# Designing a minibinder against a YgiT-type zinc finger protein

The target is a bacterial YgiT-type zinc finger domain-containing protein.

Target sequence: MYGYKCEYCEGTVQPRTVKREAFKHRDGFVILEDVTIGVCDNCGNRYYSAEILHAVHAIATGAKSPERTEQIPVAHA

Starting binder sequence: GVKIEITKTDDGILVKVTFPVDPKTKLEDVQVFTKDDGQPLYVELKNNKVTIEVLFPKSSKKVRLVIIYLEKGKIKRIRINQ

All structures and outcomes here are computed predictions, untested by experiment.

## Step 1: glutamate 28 to lysine

Relative to the starting design, glutamate 28 to lysine makes the minibinder a better predicted binder. In a binder loop, Glu28 rests against the target's Glu51, bringing negative charges together. Lysine keeps the packing, and probably helps by removing the repulsion. Elsewhere, binder Arg64 gains a salt bridge to target Glu7 and a hydrogen bond to its backbone. This variant becomes the running best.

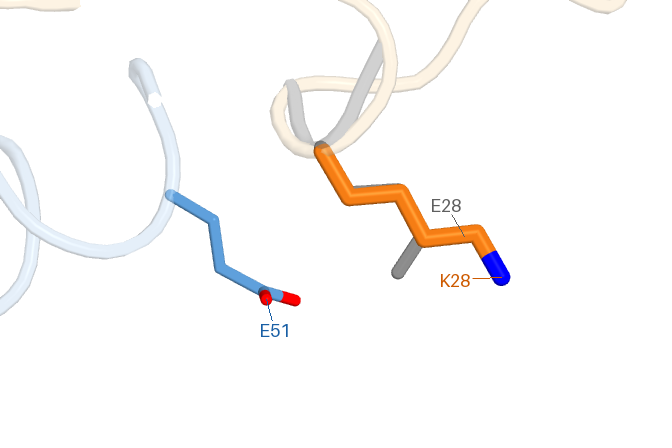
Glutamate 28 to lysine beside target Glu51, with the old side chain gray, the new one orange and the target blue. Here and below, any dashes link polar atoms that lie close in one sampled model; some don't hold up in repeat predictions, and the text doesn't count them.

## Step 2: lysine 28 to glycine, glutamine 31 to lysine

If I had to sum up the prediction for this pair, it'd be far worse. Binder Gly28 only grazes target Glu51. On binder strand 3, Lys31 keeps glutamine's packing but loses its hydrogen bonds to target Tyr4 and the Met1 backbone. Binder Arg64 also releases target Glu7. Either mutation could be responsible, and neither is kept.

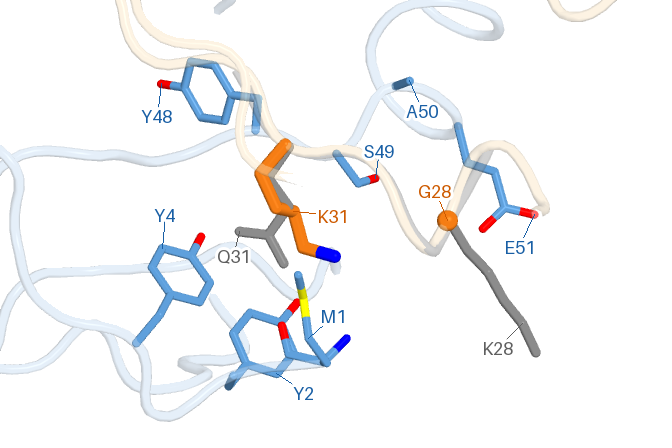
Glutamine 31 to lysine and lysine 28 to glycine, near target Met1, Tyr4, Ser49 and Glu51.

## Step 3: leucine 27 to glutamate, valine 32 to isoleucine, phenylalanine 33 to lysine

According to the prediction, this variant binds the target better than the running best. Binder Glu27 retains leucine's packing on the target helix and adds a hydrogen bond to His54 there. The larger Ile32 keeps the backbone hydrogen bond to target Tyr48 and reaches Ala50 as well as Leu53.

Binder Lys33 offers hydrogen bonds that phenylalanine cannot, to target Asn45 and the Arg46 backbone, while still lying against Tyr47. The credit cannot be divided, and all three mutations are carried forward.

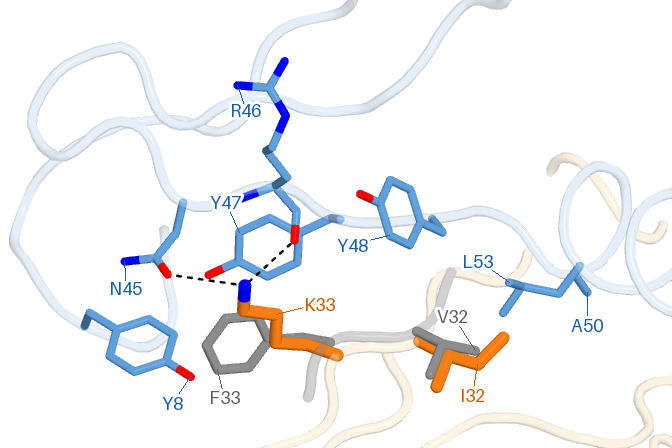
Phenylalanine 33 to lysine and valine 32 to isoleucine, near target Asn45, Arg46, Tyr47, Ala50 and Leu53.

## Step 4: isoleucine 32 to glutamine, isoleucine 68 to phenylalanine, tyrosine 69 to glutamine

Relative to the running best, these mutations make a poorer predicted binder. Binder Gln32 loses target Ala50 and puts a polar amide near Leu53, plausibly a poor match for that nonpolar patch. Binder Phe68 adds contact with target Glu7, while Gln69 gives up a faint touch on target Met1. No single cause is isolated, and the set is dropped.

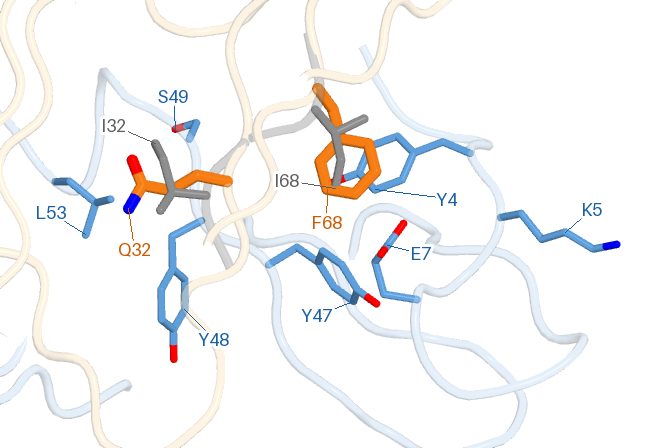
Isoleucine 32 to glutamine and isoleucine 68 to phenylalanine, near target Tyr4, Glu7, Tyr47 and Leu53.

## Step 5: asparagine 48 to glycine

In a word, the predicted effect of asparagine 48 to glycine is neutral. Neither residue makes lasting contact with the target from this binder loop, which probably explains the indifference. Asparagine stays.

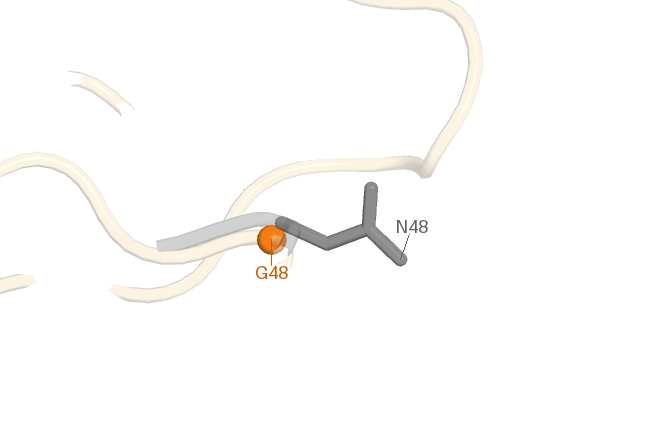
Asparagine 48 to glycine, with no target residue near enough to draw.

## Step 6: lysine 35 to glutamate

According to the prediction, the lysine 35 to glutamate variant binds about as well as the running best. Both side chains lean on target Tyr8, and glutamate adds a hydrogen bond to it. An extra bond need not pay, since polar groups give up water to form one. Lysine stays.

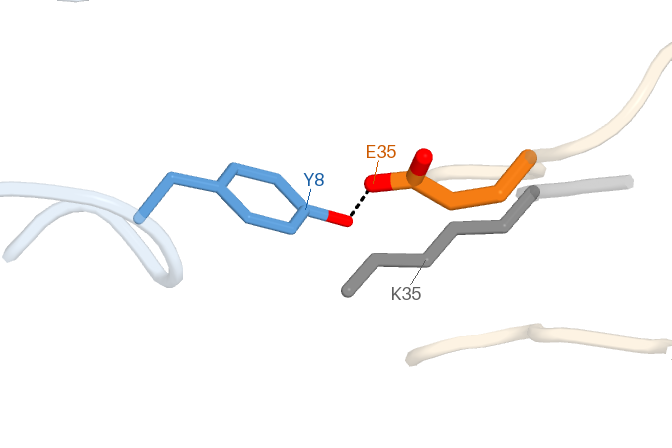
Lysine 35 to glutamate beside target Tyr8.

## Step 7: glutamine 31 to isoleucine, glutamate 71 to valine

Relative to the running best, this pair makes a better predicted binder. Going into this step, binder Gln31 touches target Met1, Tyr4 and Ser49 but no longer forms its original hydrogen bonds. Isoleucine keeps those neighbours and adds target Tyr47 and Tyr48, as suits a hydrophobic side chain among aromatic residues.

Binder position 71 has no persistent target contact before or after, so Ile31 is the likelier contributor, though it is not tested alone. Both mutations are carried forward.

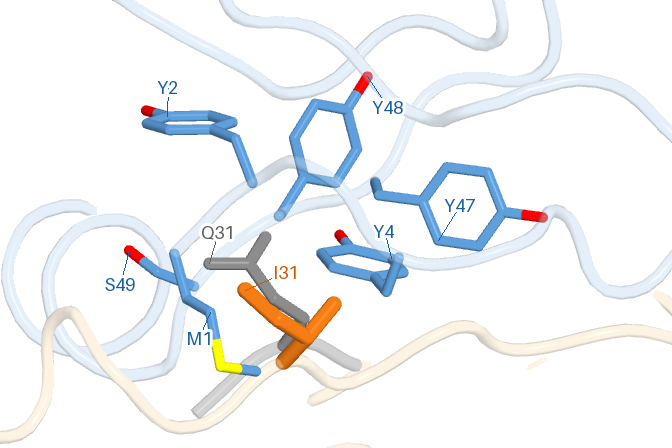
Glutamine 31 to isoleucine among target Met1, Tyr4, Tyr47, Tyr48 and Ser49.

## Step 8: proline 40 to alanine, leucine 41 to methionine

If I had to sum up this pair's predicted effect in a word, it'd be neutral. On binder strand 4, Ala40 still meets target Leu53, and Met41 still lies against target His25 and Arg26. A backbone hydrogen bond to His25 and some neighbouring packing disappear at little apparent cost. Neither mutation is kept.

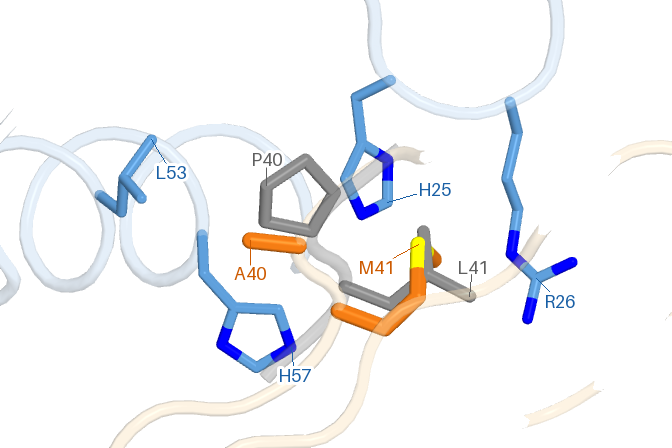
Leucine 41 to methionine and proline 40 to alanine, near target His25, Arg26, Leu53 and His57.

## Step 9: isoleucine 32 to valine, tyrosine 69 to phenylalanine

This variant is predicted to bind much as the running best does. Binder Val32 loses target Ala50 but preserves the Leu53 packing and the backbone bond to Tyr48. Binder Phe69, like tyrosine, only brushes target Met1. Either branched hydrophobic residue seems adequate at 32, and the running best stands.

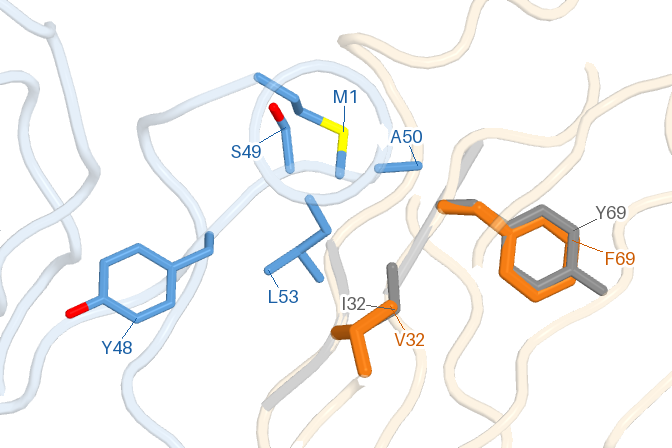
Isoleucine 32 to valine and tyrosine 69 to phenylalanine, near target Met1, Tyr48, Ala50 and Leu53.

## Step 10: glutamine 39 to aspartate

Relative to the running best, glutamine 39 to aspartate makes a roughly equivalent predicted binder. It trades a hydrogen bond to the target's Arg26 backbone for a salt bridge with Lys24. Binder Lys35 gains a salt bridge to target Glu7, while binder Leu41 loses its bond to target His25. Gains and losses may cancel, and glutamine stays.

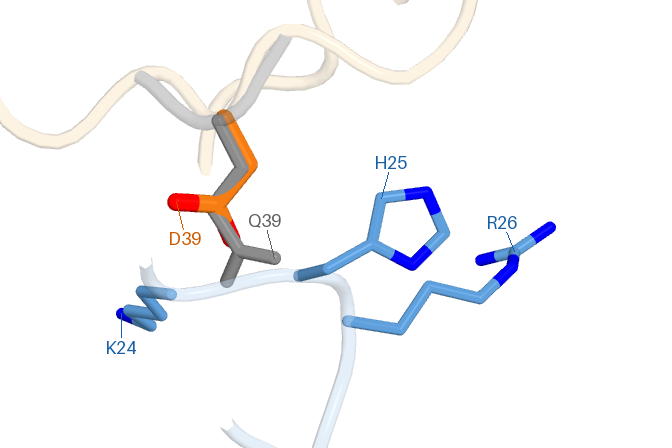
Glutamine 39 to aspartate beside target Lys24, His25 and Arg26.

## Step 11: lysine 28 to arginine, isoleucine 32 to glutamine, tyrosine 42 to tryptophan

In a word, the prediction for this trio is worse. Binder Arg28 gains a salt bridge to target Glu51, but Gln32 again loses target Ala50, and Trp42 only skims target His57, where tyrosine sits snugly. Sharing Gln32 with step 4 strengthens the suspicion against a polar residue there, without proving it. The set is dropped.

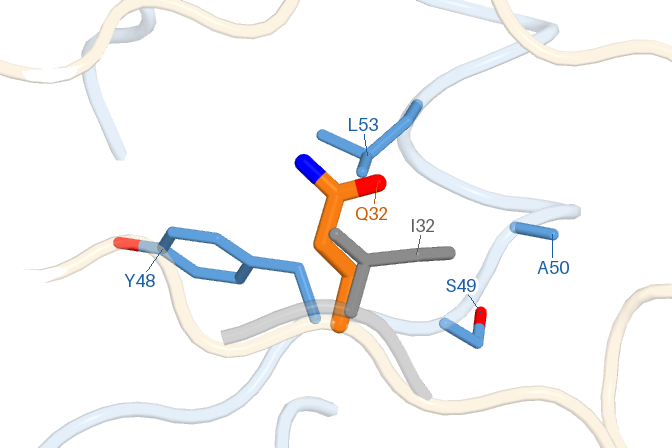
Isoleucine 32 to glutamine near target Tyr48, Ser49, Ala50 and Leu53.

## Step 12: lysine 33 to arginine, leucine 70 to phenylalanine, arginine 77 to tyrosine

According to the prediction, this variant binds far worse than the running best. Binder Arg77 forms a salt bridge with target Glu7 and a hydrogen bond to the Lys5 backbone, and uncharged tyrosine keeps neither. Binder Arg33 loses the bond to the target's Arg46 backbone, while Phe70 still meets target Met1. Losing Arg77 is a plausible main cause, and none of the mutations is kept.

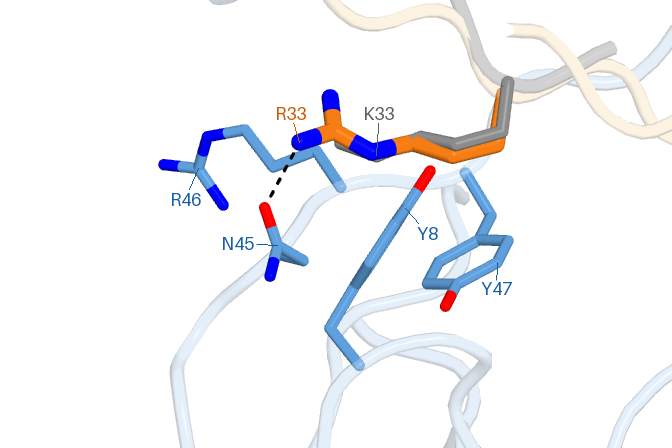
Lysine 33 to arginine near target Tyr8, Asn45, Arg46 and Tyr47.

## Step 13: glutamate 27 to leucine, isoleucine 32 to valine, lysine 33 to alanine

Relative to the running best, these mutations leave predicted binding about the same. Binder Leu27 loses the hydrogen bond to target His54, Val32 loses target Ala50, and Ala33 retains only target Tyr47.

The contacts do not explain why undoing so much of step 3 costs so little. Perhaps removing Phe33 is what matters there, or the mutations of step 7 now compensate. The running best stands.

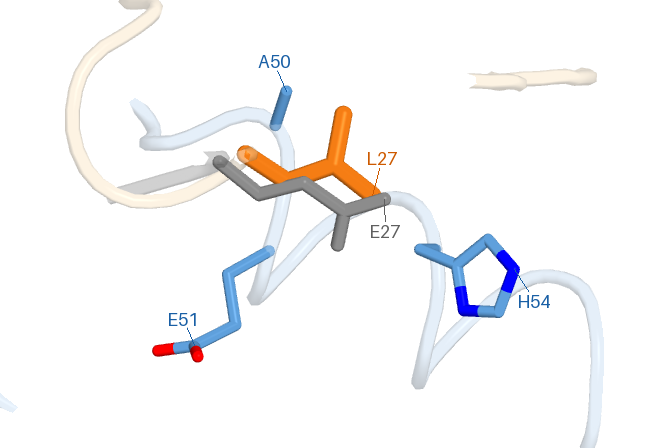
Glutamate 27 to leucine beside target Ala50, Glu51 and His54.

## Step 14: lysine 28 to leucine, isoleucine 31 to arginine, isoleucine 68 to threonine

Summed up briefly, the prediction for this trio is far worse. The binder cannot be placed reliably on the target, so its new contacts are unknown. In the running best, Ile31 and Ile68 both cover target Met1 and Tyr4, and charged or polar replacements may disrupt that hydrophobic cluster. The variant is discarded.

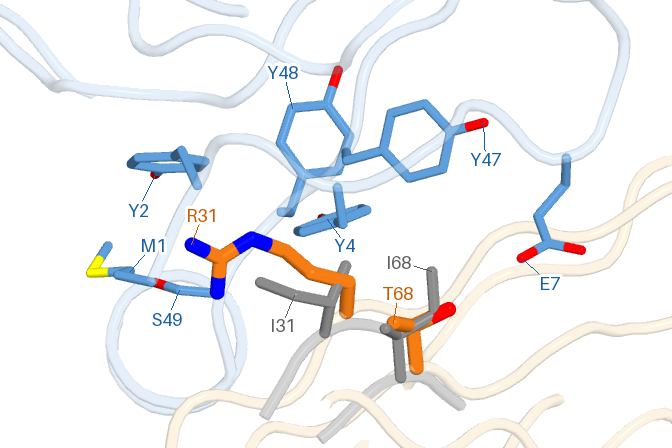
Isoleucine 31 to arginine and isoleucine 68 to threonine, drawn with target Met1, Tyr4, Glu7 and Tyr47.

## Step 15: aspartate 11 to methionine, lysine 28 to glutamine, isoleucine 31 to lysine

This variant is predicted to bind worse than the running best. Binder Met11 forfeits aspartate's salt bridge to target Arg26, and Gln28 loses the backbone bond to target Met1. Binder Lys31 bonds to that Met1 backbone but leaves target Tyr47 and Tyr48. Positive charge at 31 again accompanies a decline, though always alongside other mutations. The set is dropped.

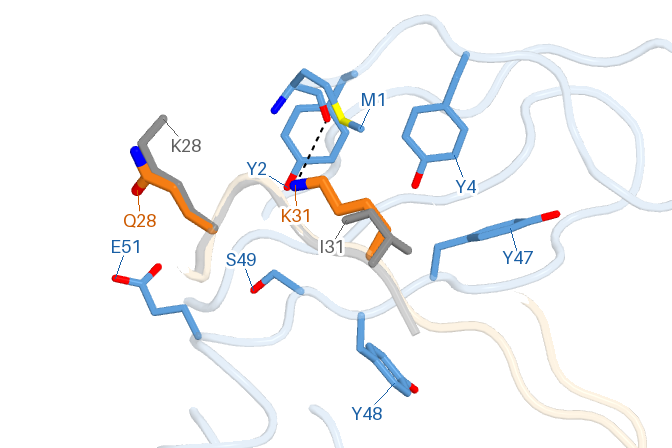
Isoleucine 31 to lysine and lysine 28 to glutamine, near target Met1, Tyr4, Tyr47, Tyr48 and Glu51.

## Step 16: isoleucine 31 to methionine, isoleucine 75 to lysine, arginine 77 to glutamate

Relative to the running best, these mutations make a poorer predicted binder. Binder Met31 keeps its tyrosine contacts, but both it and Lys75 lose target Met1. Binder Glu77 replaces the salt bridge to target Glu7 with a nearby like charge. Repulsion and lost packing may both contribute, and nothing is carried forward.

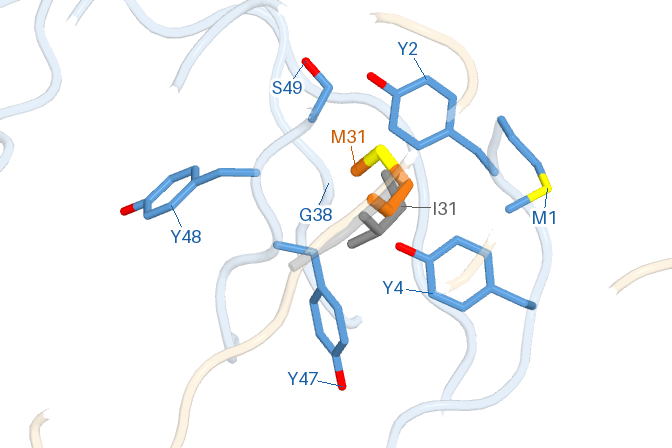
Isoleucine 31 to methionine near target Met1, Tyr4, Tyr47, Tyr48 and Ser49.

## Step 17: glutamine 39 to serine

If I had to sum up glutamine 39 to serine in a word, the prediction would be neutral. The short serine scarcely reaches target Lys24 and loses the bond to the Arg26 backbone. Together with step 10, this suggests a tolerant position. Glutamine stays.

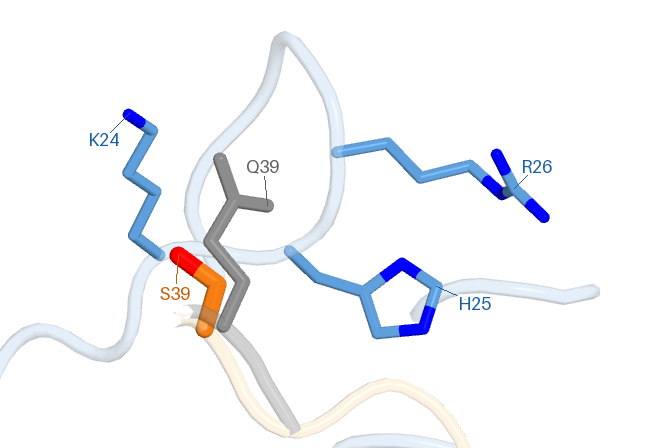
Glutamine 39 to serine beside target Lys24, His25 and Arg26.

## What this target wants from a binder

The overall best is the design from step 7, predicted to be far better than the start, with a confidently modelled interface. It carries the new residues Glu27, Lys28, Ile31, Ile32, Lys33 and Val71.

Final binder sequence: GVKIEITKTDDGILVKVTFPVDPKTKEKDVIIKTKDDGQPLYVELKNNKVTIEVLFPKSSKKVRLVIIYLVKGKIKRIRINQ

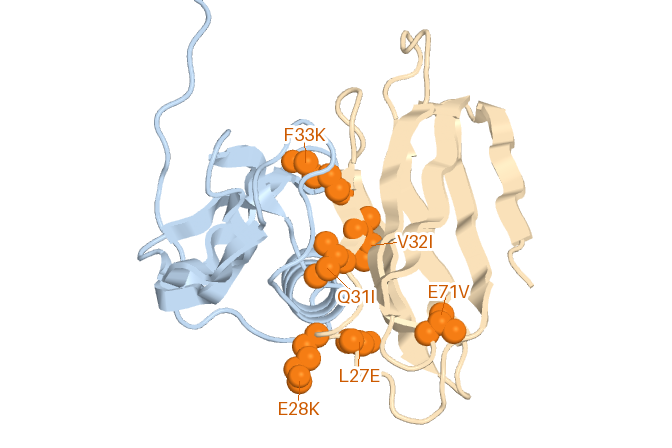
The final complex, with the target pale blue, the binder pale orange and side chains that differ from the start as orange spheres.

The predictions favor a hydrophobic centre on binder strand 3. That means isoleucine at 31 against target Met1, Tyr4, Tyr47 and Tyr48, and isoleucine or valine at 32, touching target Leu53 and pairing its backbone with Tyr48. Binder Ile68, Leu70 and Ile75 extend the nonpolar cover over target Met1.

Around this centre they favor complementary charges: binder Lys28 near target Glu51, binder Arg77 against target Glu7 and, less certainly, binder Asp11 against target Arg26. Only the benefit of Lys28 is shown by a lone mutation. Binder positions 27, 33, 35 and 39 to 41 accept some substitutions with little predicted change.

The predictions argue against negative charge at binder positions 28 and 77, positive charge at 31 and glutamine at 32, although most of that evidence comes from combined mutations. They favor preserving the central packing and charge matching over simply adding hydrogen bonds.